User: The target is holo-[acyl-carrier-protein] synthase from the TACK group, and the binder is a 65-residue minibinder. How does the starting design sit?

Target: METVSNSHHYFFNLPYKARIGIDIIRISRIKKAVDRSGKTFLRKVYTDRELELGTDVEHLAMRFAGKEAVFKALRITWEGDMGMKDIEILRGEYGEPVVILHGKIKEIASRLKVADIALSLSYDLDYAVACAIVLYTHNTEQDLV

Starting design: MYLSFFKLFFNFYERFLDKLDERDDDDDEDDDELERIFRELVEADDSPTDRQRRQLVRAFKDFRN

Modelled complex:
Amino acid sequence: METVSNSHHYFFNLPYKARIGIDIIRISRIKKAVDRSGKTFLRKVYTDRELELGTDVEHLAMRFAGKEAVFKALRITWEGDMGMKDIEILRGEYGEPVVILHGKIKEIASRLKVADIALSLSYDLDYAVACAIVLYTHNTEQDLV
Amino acid sequence: MYLSFFKLFFNFYERFLDKLDERDDDDDEDDDELERIFRELVEADDSPTDRQRRQLVRAFKDFRN
Repeated sequence: METVSNSHHYFFNLPYKARIGIDIIRISRIKKAVDRSGKTFLRKVYTDRELELGTDVEHLAMRFAGKEAVFKALRITWEGDMGMKDIEILRGEYGEPVVILHGKIKEIASRLKVADIALSLSYDLDYAVACAIVLYTHNTEQDLV
Repeated sequence: MYLSFFKLFFNFYERFLDKLDERDDDDDEDDDELERIFRELVEADDSPTDRQRRQLVRAFKDFRN
């Protein structure tokens, strides 16, 4: 027979550490980059799958802020061979953002024991904002800080 | 500070694009000349460290490829 106390301890006893990243960017800045740099900007910042979701500037700006927020939450130092495409933001079944890591960033996240990444995106007026939470399993032998 | 490397790069890339708009329509953009323009913008700004300046120029080369 189970006791009630076990179910409540599950959330507070989980061996996770969380870090947050937030970013905001003006949508007009993304529009200018697209207008001036065209396919170069789009192809270097966004994956083909992201571009298939649409290229309206509001969503491009939200994904840009999302990639930035995730990168900040990971708290890693930029190294060569890292690009914004390595943080891919797609849609789940209900339209929610889903983060997929690639390349060097994926390798580092695995080493840091990243267990999950949650992302929320929004825009209003000329601003796109993103908030990311990265969950790590803690108790690694290496300092995460 | 709290500026991630990606945002730092984008800020300089914007300024680079502004510099290109000041020039006549470029018929023939030499990669070495474009890199020099970007490097000048980065070197003139006091906010990046010397390490960040090198990283920014490397990122610019990759961004253009």

Reply: All structures and binding outcomes here are computed, not measured. The binder's first helix lays F6 against target F71, W78 and M84, and F10 against target I25, F41 and F64. Farther along, its acidic residues meet target R29 and R36. The third helix rests on target W78 and the stretch from T40 to V45. This design is the initial reference, the running best against which each round is compared.

User: The first round is E14Q. Binder E14 lies against target R29 and forms a salt bridge with it. What happens?

Reply: Predicted binding is greatly reduced, and no reliable pose emerges. Glutamine is about the same size but neutral, so the negative charge beside target R29 probably matters. The substitution is dropped.

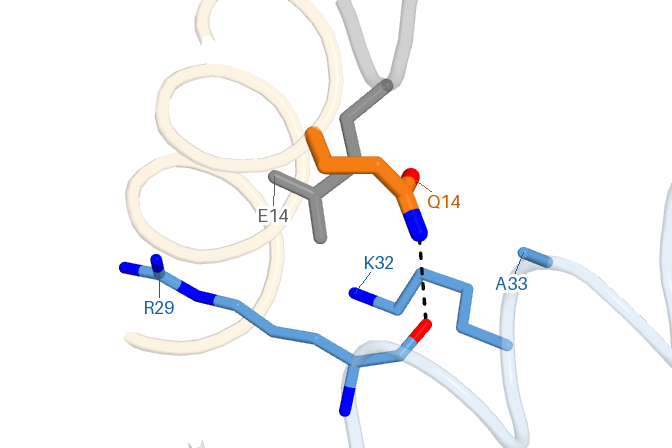
E14Q near target R29, K32 and A33, with the old side chain gray, the new one orange and target residues blue. Each close-up shows one of several predicted models, with close polar atoms joined by dashes; the text goes by what most predictions agree on, which may be fewer bonds.

User: What about D21A? Binder D21 forms a salt bridge with target R36.

Reply: Predicted binding is improved, and this becomes the reference. A21 makes no lasting contact, so the contacts don't explain the gain. Alanine may stabilize the helix, while binder D18 is already placed to pair with target R36.

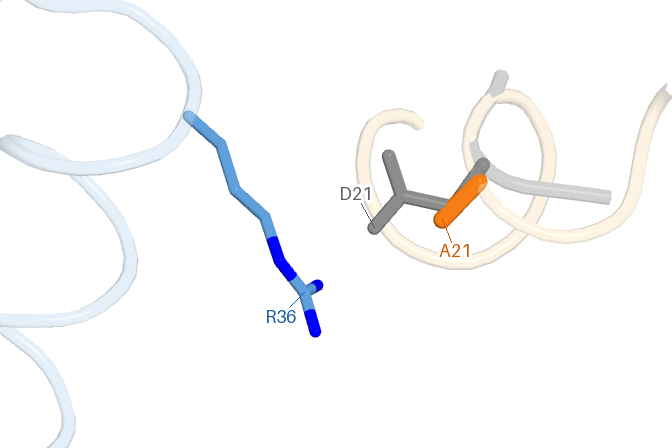
D21A beside target R36.

User: Next is F6D+E14H+F63W. Binder F6 touches target F71, W78, G83 and M84, E14 pairs with target R29, and F63 rests on target T40, F41, K44 and V45.

Reply: Predicted binding is sharply reduced, with no dependable pose, so the reference stays. Aspartate brings charge to a nonpolar patch, histidine gives up the negative charge, and tryptophan may be too bulky. Any of these could be responsible.

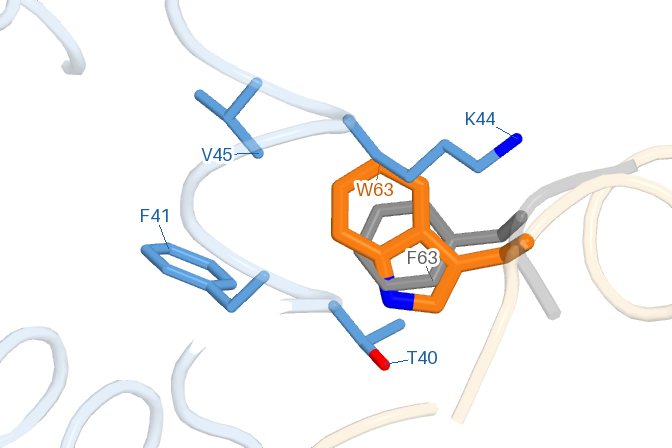
F63W near target T40, F41, K44 and V45, with the variant laid onto the earlier design's pose.

User: And L3I+S4T+K7R? Binder L3 has no regular contact. S4 hydrogen-bonds to target E68 and touches F71 and K72, while K7 forms a salt bridge with target D23 and also contacts E68.

Reply: This improves predicted binding, and all three substitutions carry forward. I3 makes no regular contact either, and T4 keeps the serine's partners. R7 forms salt bridges with both target D23 and E68 and leans on I25, though it comes near the like charge of R29. Arginine's broad charged head spanning the acids is a plausible cause, but it is not tested alone.

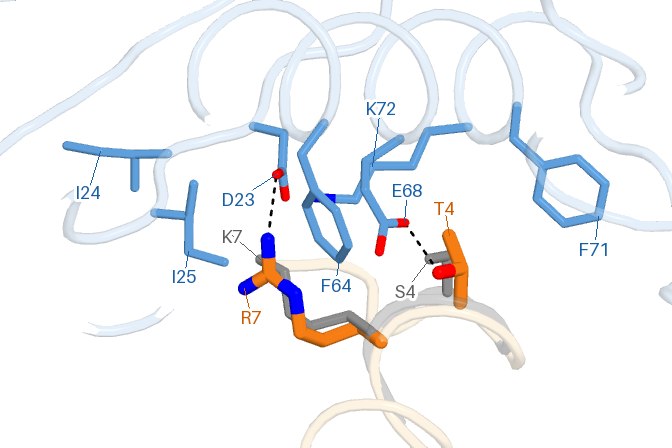
K7R and S4T among target D23, I25, E68, F71 and K72.

User: How does T4R+E14D+Q55D fare? Binder T4 contacts target E68, F71 and K72, E14 now lies against and pairs with both target R29 and K32, and Q55 touches target W78.

Reply: Predicted binding is greatly reduced, and the reference stands. R4 loses the hydrogen bond to target E68 and the contact with F71, and puts positive charge beside K72. The shorter D14 keeps its salt bridges but not its packing, and D55 still touches target W78. Position 4 is a likely culprit, though the others may contribute.

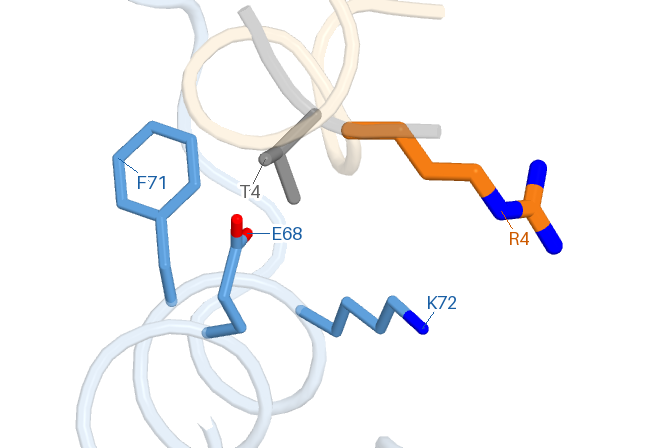
T4R near target E68, F71 and K72.

User: What does D50P do? Binder D50, in the third helix, has no persistent target contact.

Reply: It leaves predicted binding essentially unchanged and is not adopted. P50 also stays clear of the target. Proline often disrupts helices, but may be tolerated because this position lies near the helix's beginning.

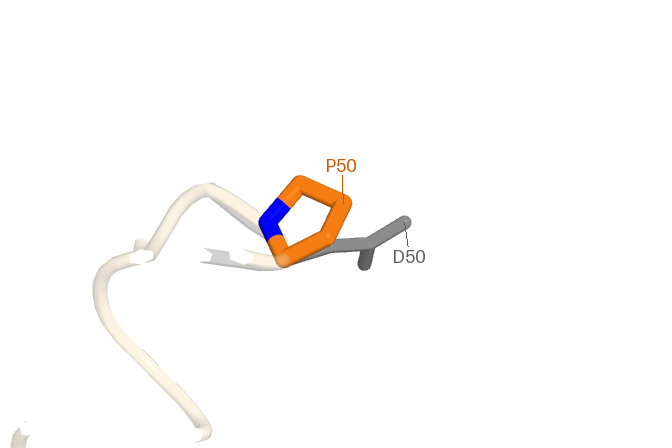
D50P, with no target residue close enough to draw.

User: Now R7H+N11Q+Q55H. Binder R7 bridges target D23 and E68, N11 hydrogen-bonds to target R29, and Q55 rests on target W78.

Reply: A large reduction in predicted binding follows, without a trustworthy pose, so nothing is kept. Histidine is shorter than arginine and mostly neutral, and probably cannot hold both acids. The other substitutions cannot be judged separately.

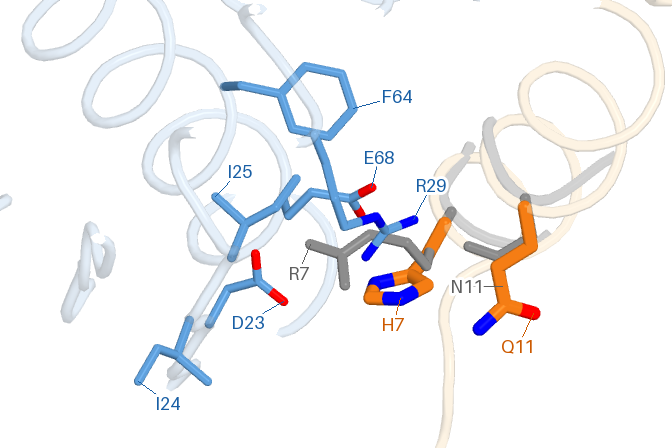
R7H and N11Q near target D23, I25, R29 and E68.

User: What about R53K? Binder R53 has no regular partner on the target.

Reply: Predicted binding is about the same, and the reference stays. K53 has no partner either, and the charge is preserved. Binder Y2 loses its contact with target K72, at no apparent cost.

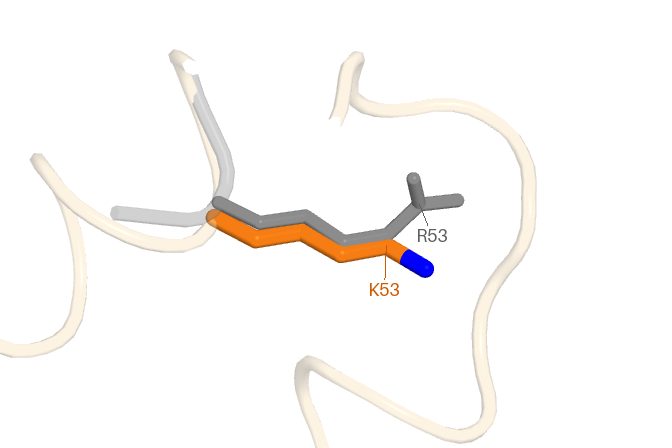
R53K, with no target residue within drawing range.

User: Next comes K19E+D30S+R64M. None of these binder residues touches the target consistently.

Reply: Here predicted binding is improved, giving a new reference. M64 just grazes target T40, while E19 and S30 make no lasting contact. Elsewhere, binder L17 gains contact with target A33, and binder Y13 loses its hydrogen bond to target S37. These shifts don't clearly explain the result. Removing positive charge may suit a target face rich in arginine and lysine.

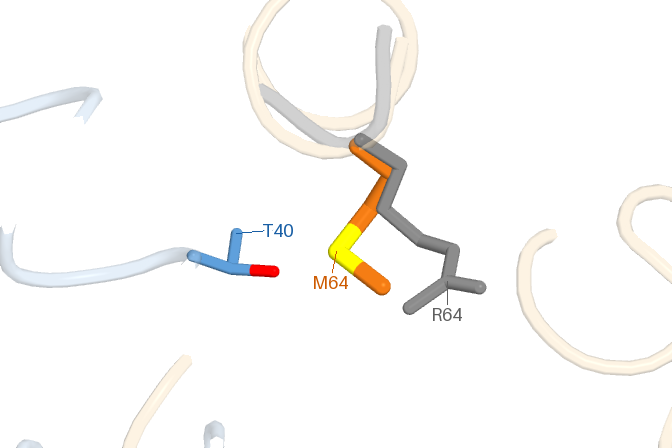
R64M beside target T40.

User: And F5L+F10L+D18R? Binder F5 rests on target W78, F10 nestles among target I25, R29, I30, A33, F41 and F64, and D18 pairs with target K32 and R36.

Reply: Predicted binding is heavily reduced and the pose becomes uncertain, so the set is discarded. The leucines offer less surface than the rings, and R18 would face positive charges. Both effects could contribute.

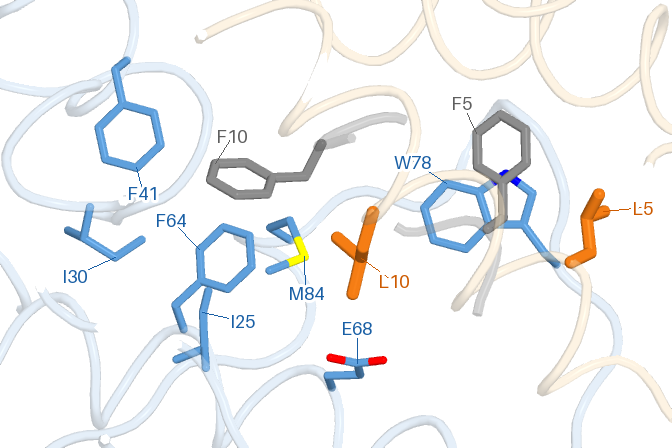
F10L and F5L near target I25, I30, F41, F64 and W78.

User: How about T4S+R15E+A21D? Binder T4 contacts target E68, F71 and K72, R15 has no regular contact, and A21 only brushes target R36.

Reply: Predicted binding is reduced, and the reference holds. S4 keeps the same partners, E15 has none, and D21 restores the salt bridge with target R36. Meanwhile, binder E14 loses target K32, and binder L17 loses target A33. The result fits the earlier preference for alanine at 21, without isolating it. An added salt bridge need not make a better design.

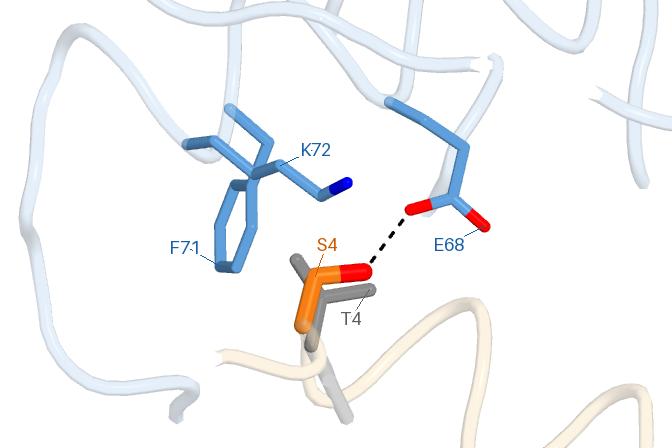
T4S near target E68, F71 and K72.

User: Then F6Q+R7M+F10L. Binder F6 covers target F71, W78 and M82 through M84, R7 bridges target D23 and E68, and F10 fills the patch around target I25, F41 and F64.

Reply: The set greatly reduces predicted binding and is dropped. Q6 touches only target W78 and M84, M7 keeps target I25 but loses the salt bridges, and L10 reaches only target R29 and F64. Losing nonpolar coverage and charge pairing together probably explains it, though their shares are unknown.

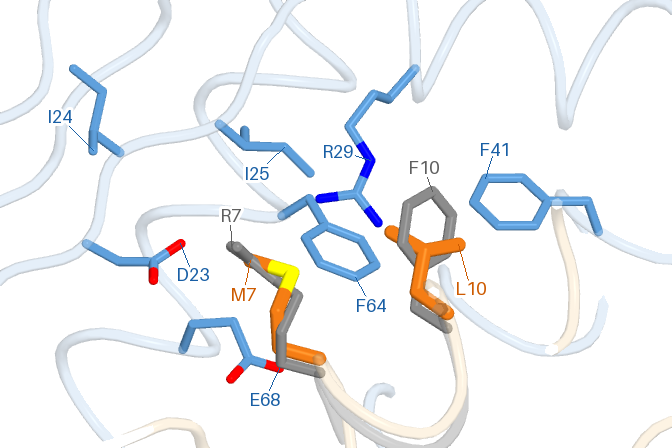
F10L and R7M near target D23, I25, R29, F41, F64 and E68.

User: What does R53K do on the current reference, where binder R53 still has no target partner?

Reply: Again, predicted binding is practically unchanged, and arginine stays. K53 makes no lasting contact, suggesting that either basic residue serves here.

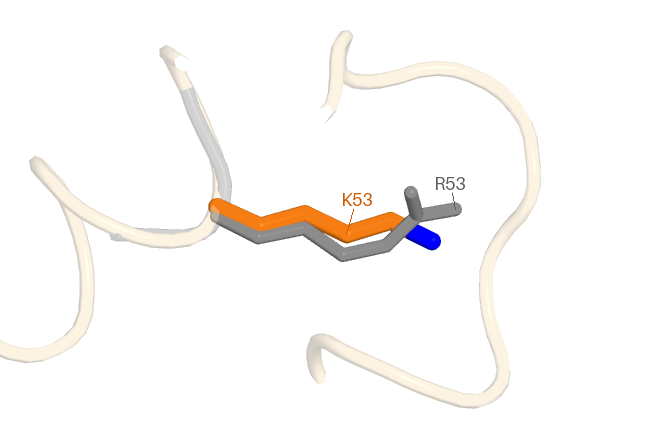
R53K, with no target residue near enough to show.

User: Next is R7H+Y13Q+F63L. Binder R7 pairs with target D23 and E68, Y13 lies on target S37, and F63 covers target T40, F41, K44 and V45.

Reply: Predicted binding is reduced by a wide margin, with no reliable pose, so the reference remains. Both variants carrying H7 fare this way, which casts suspicion on it, but this one also removes aromatic rings at 13 and 63.

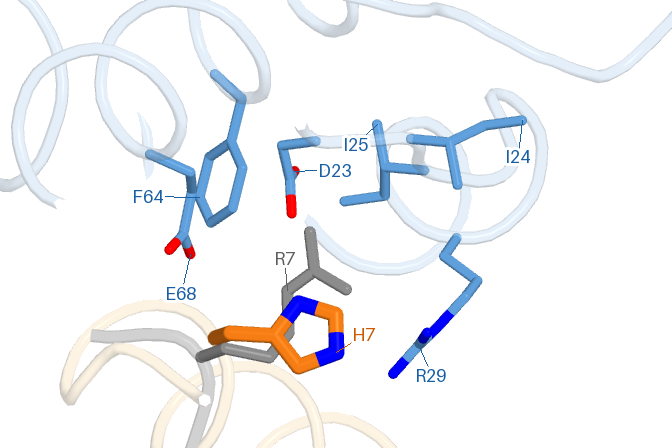
R7H near target D23, I25, R29 and E68.

User: And M1S+F5P+Y13F? Binder M1 has no regular contact, F5 touches target W78, and Y13 touches target S37.

Reply: Predicted binding is strongly reduced, and none is kept. S1 has no partner, F13 still meets target S37, and P5 touches target F71 and W78. However, binder F6 loses target W78 and M82. Proline may reshape the start of the helix and shift that neighboring ring, although the substitutions are not separated.

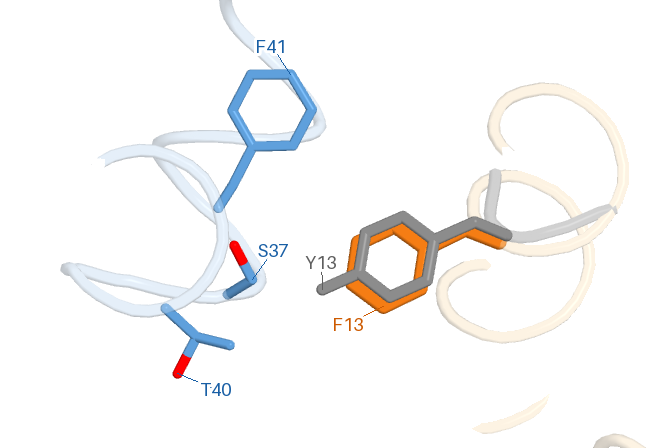
Y13F near target S37, T40 and F41.

User: What about Y2F+F6Y+E14Q? Binder Y2 rests on target K72, F6 sits among target F71, W78 and M82 through M84, and E14 pairs with target R29 and K32.

Reply: The result is greatly reduced predicted binding, so the reference stands. F2 hardly reaches target K72, and Y6 loses target M82. Q14 hydrogen-bonds to target R29 but forms no salt bridges, and binder R7 loses its salt bridge with target E68. E14Q was damaging alone, so it could account for much of this, leaving the aromatic swaps unresolved.

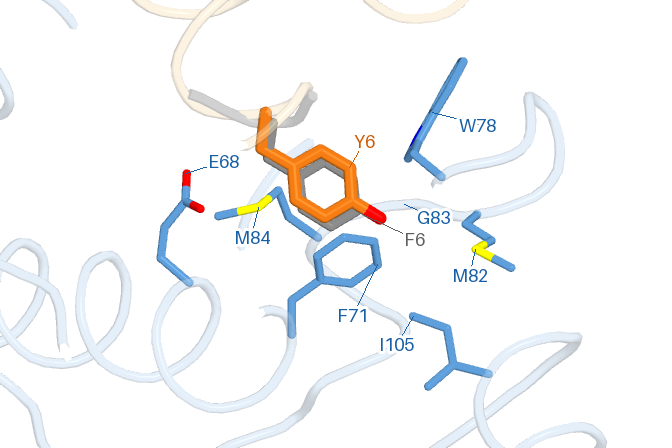
F6Y among target F71, W78, M82, G83 and M84.

User: Which design is best overall?

Reply: The one carrying L3I+S4T+K7R+K19E+D21A+D30S+R64M. Its predicted binding is greatly improved over the start, and its interface is modelled with confidence.

Final design: MYITFFRLFFNFYERFLDELAERDDDDDESDDELERIFRELVEADDSPTDRQRRQLVRAFKDFMN

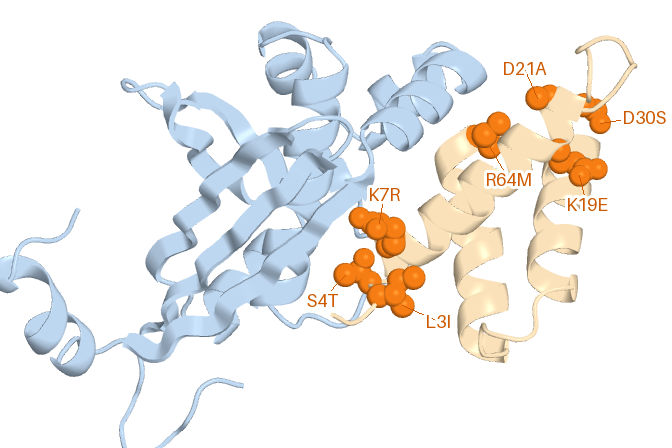
The whole final complex, with the target pale blue, the binder pale orange and side chains that differ from the start as orange spheres.

User: So what does this target want from a binder?

Reply: The predictions favor aromatic contacts flanked by matched charges. Binder F6 covers the target patch around F71, W78 and M84, F10 fills the one around I25, F41 and F64, and F63 lies against target T40, F41, K44 and V45. Phenylalanine is the best-supported choice at each, although replacements came only in combinations.

The clearest single preference is glutamate at binder position 14, facing target R29 and K32. The predictions also favor arginine at 7 for target D23 and E68, an acid at 18 for target K32 and R36, and a small hydroxyl side chain at 4 for target E68. At binder position 21, alanine beats aspartate, while 50 and 53 tolerate the changes tried.

They argue against neutralizing binder position 14 and, less directly, against shrinking the aromatic side chains or making them polar, removing the charge at 7, placing proline at 5, or putting positive charge at 4 or 18, where the target is already positive.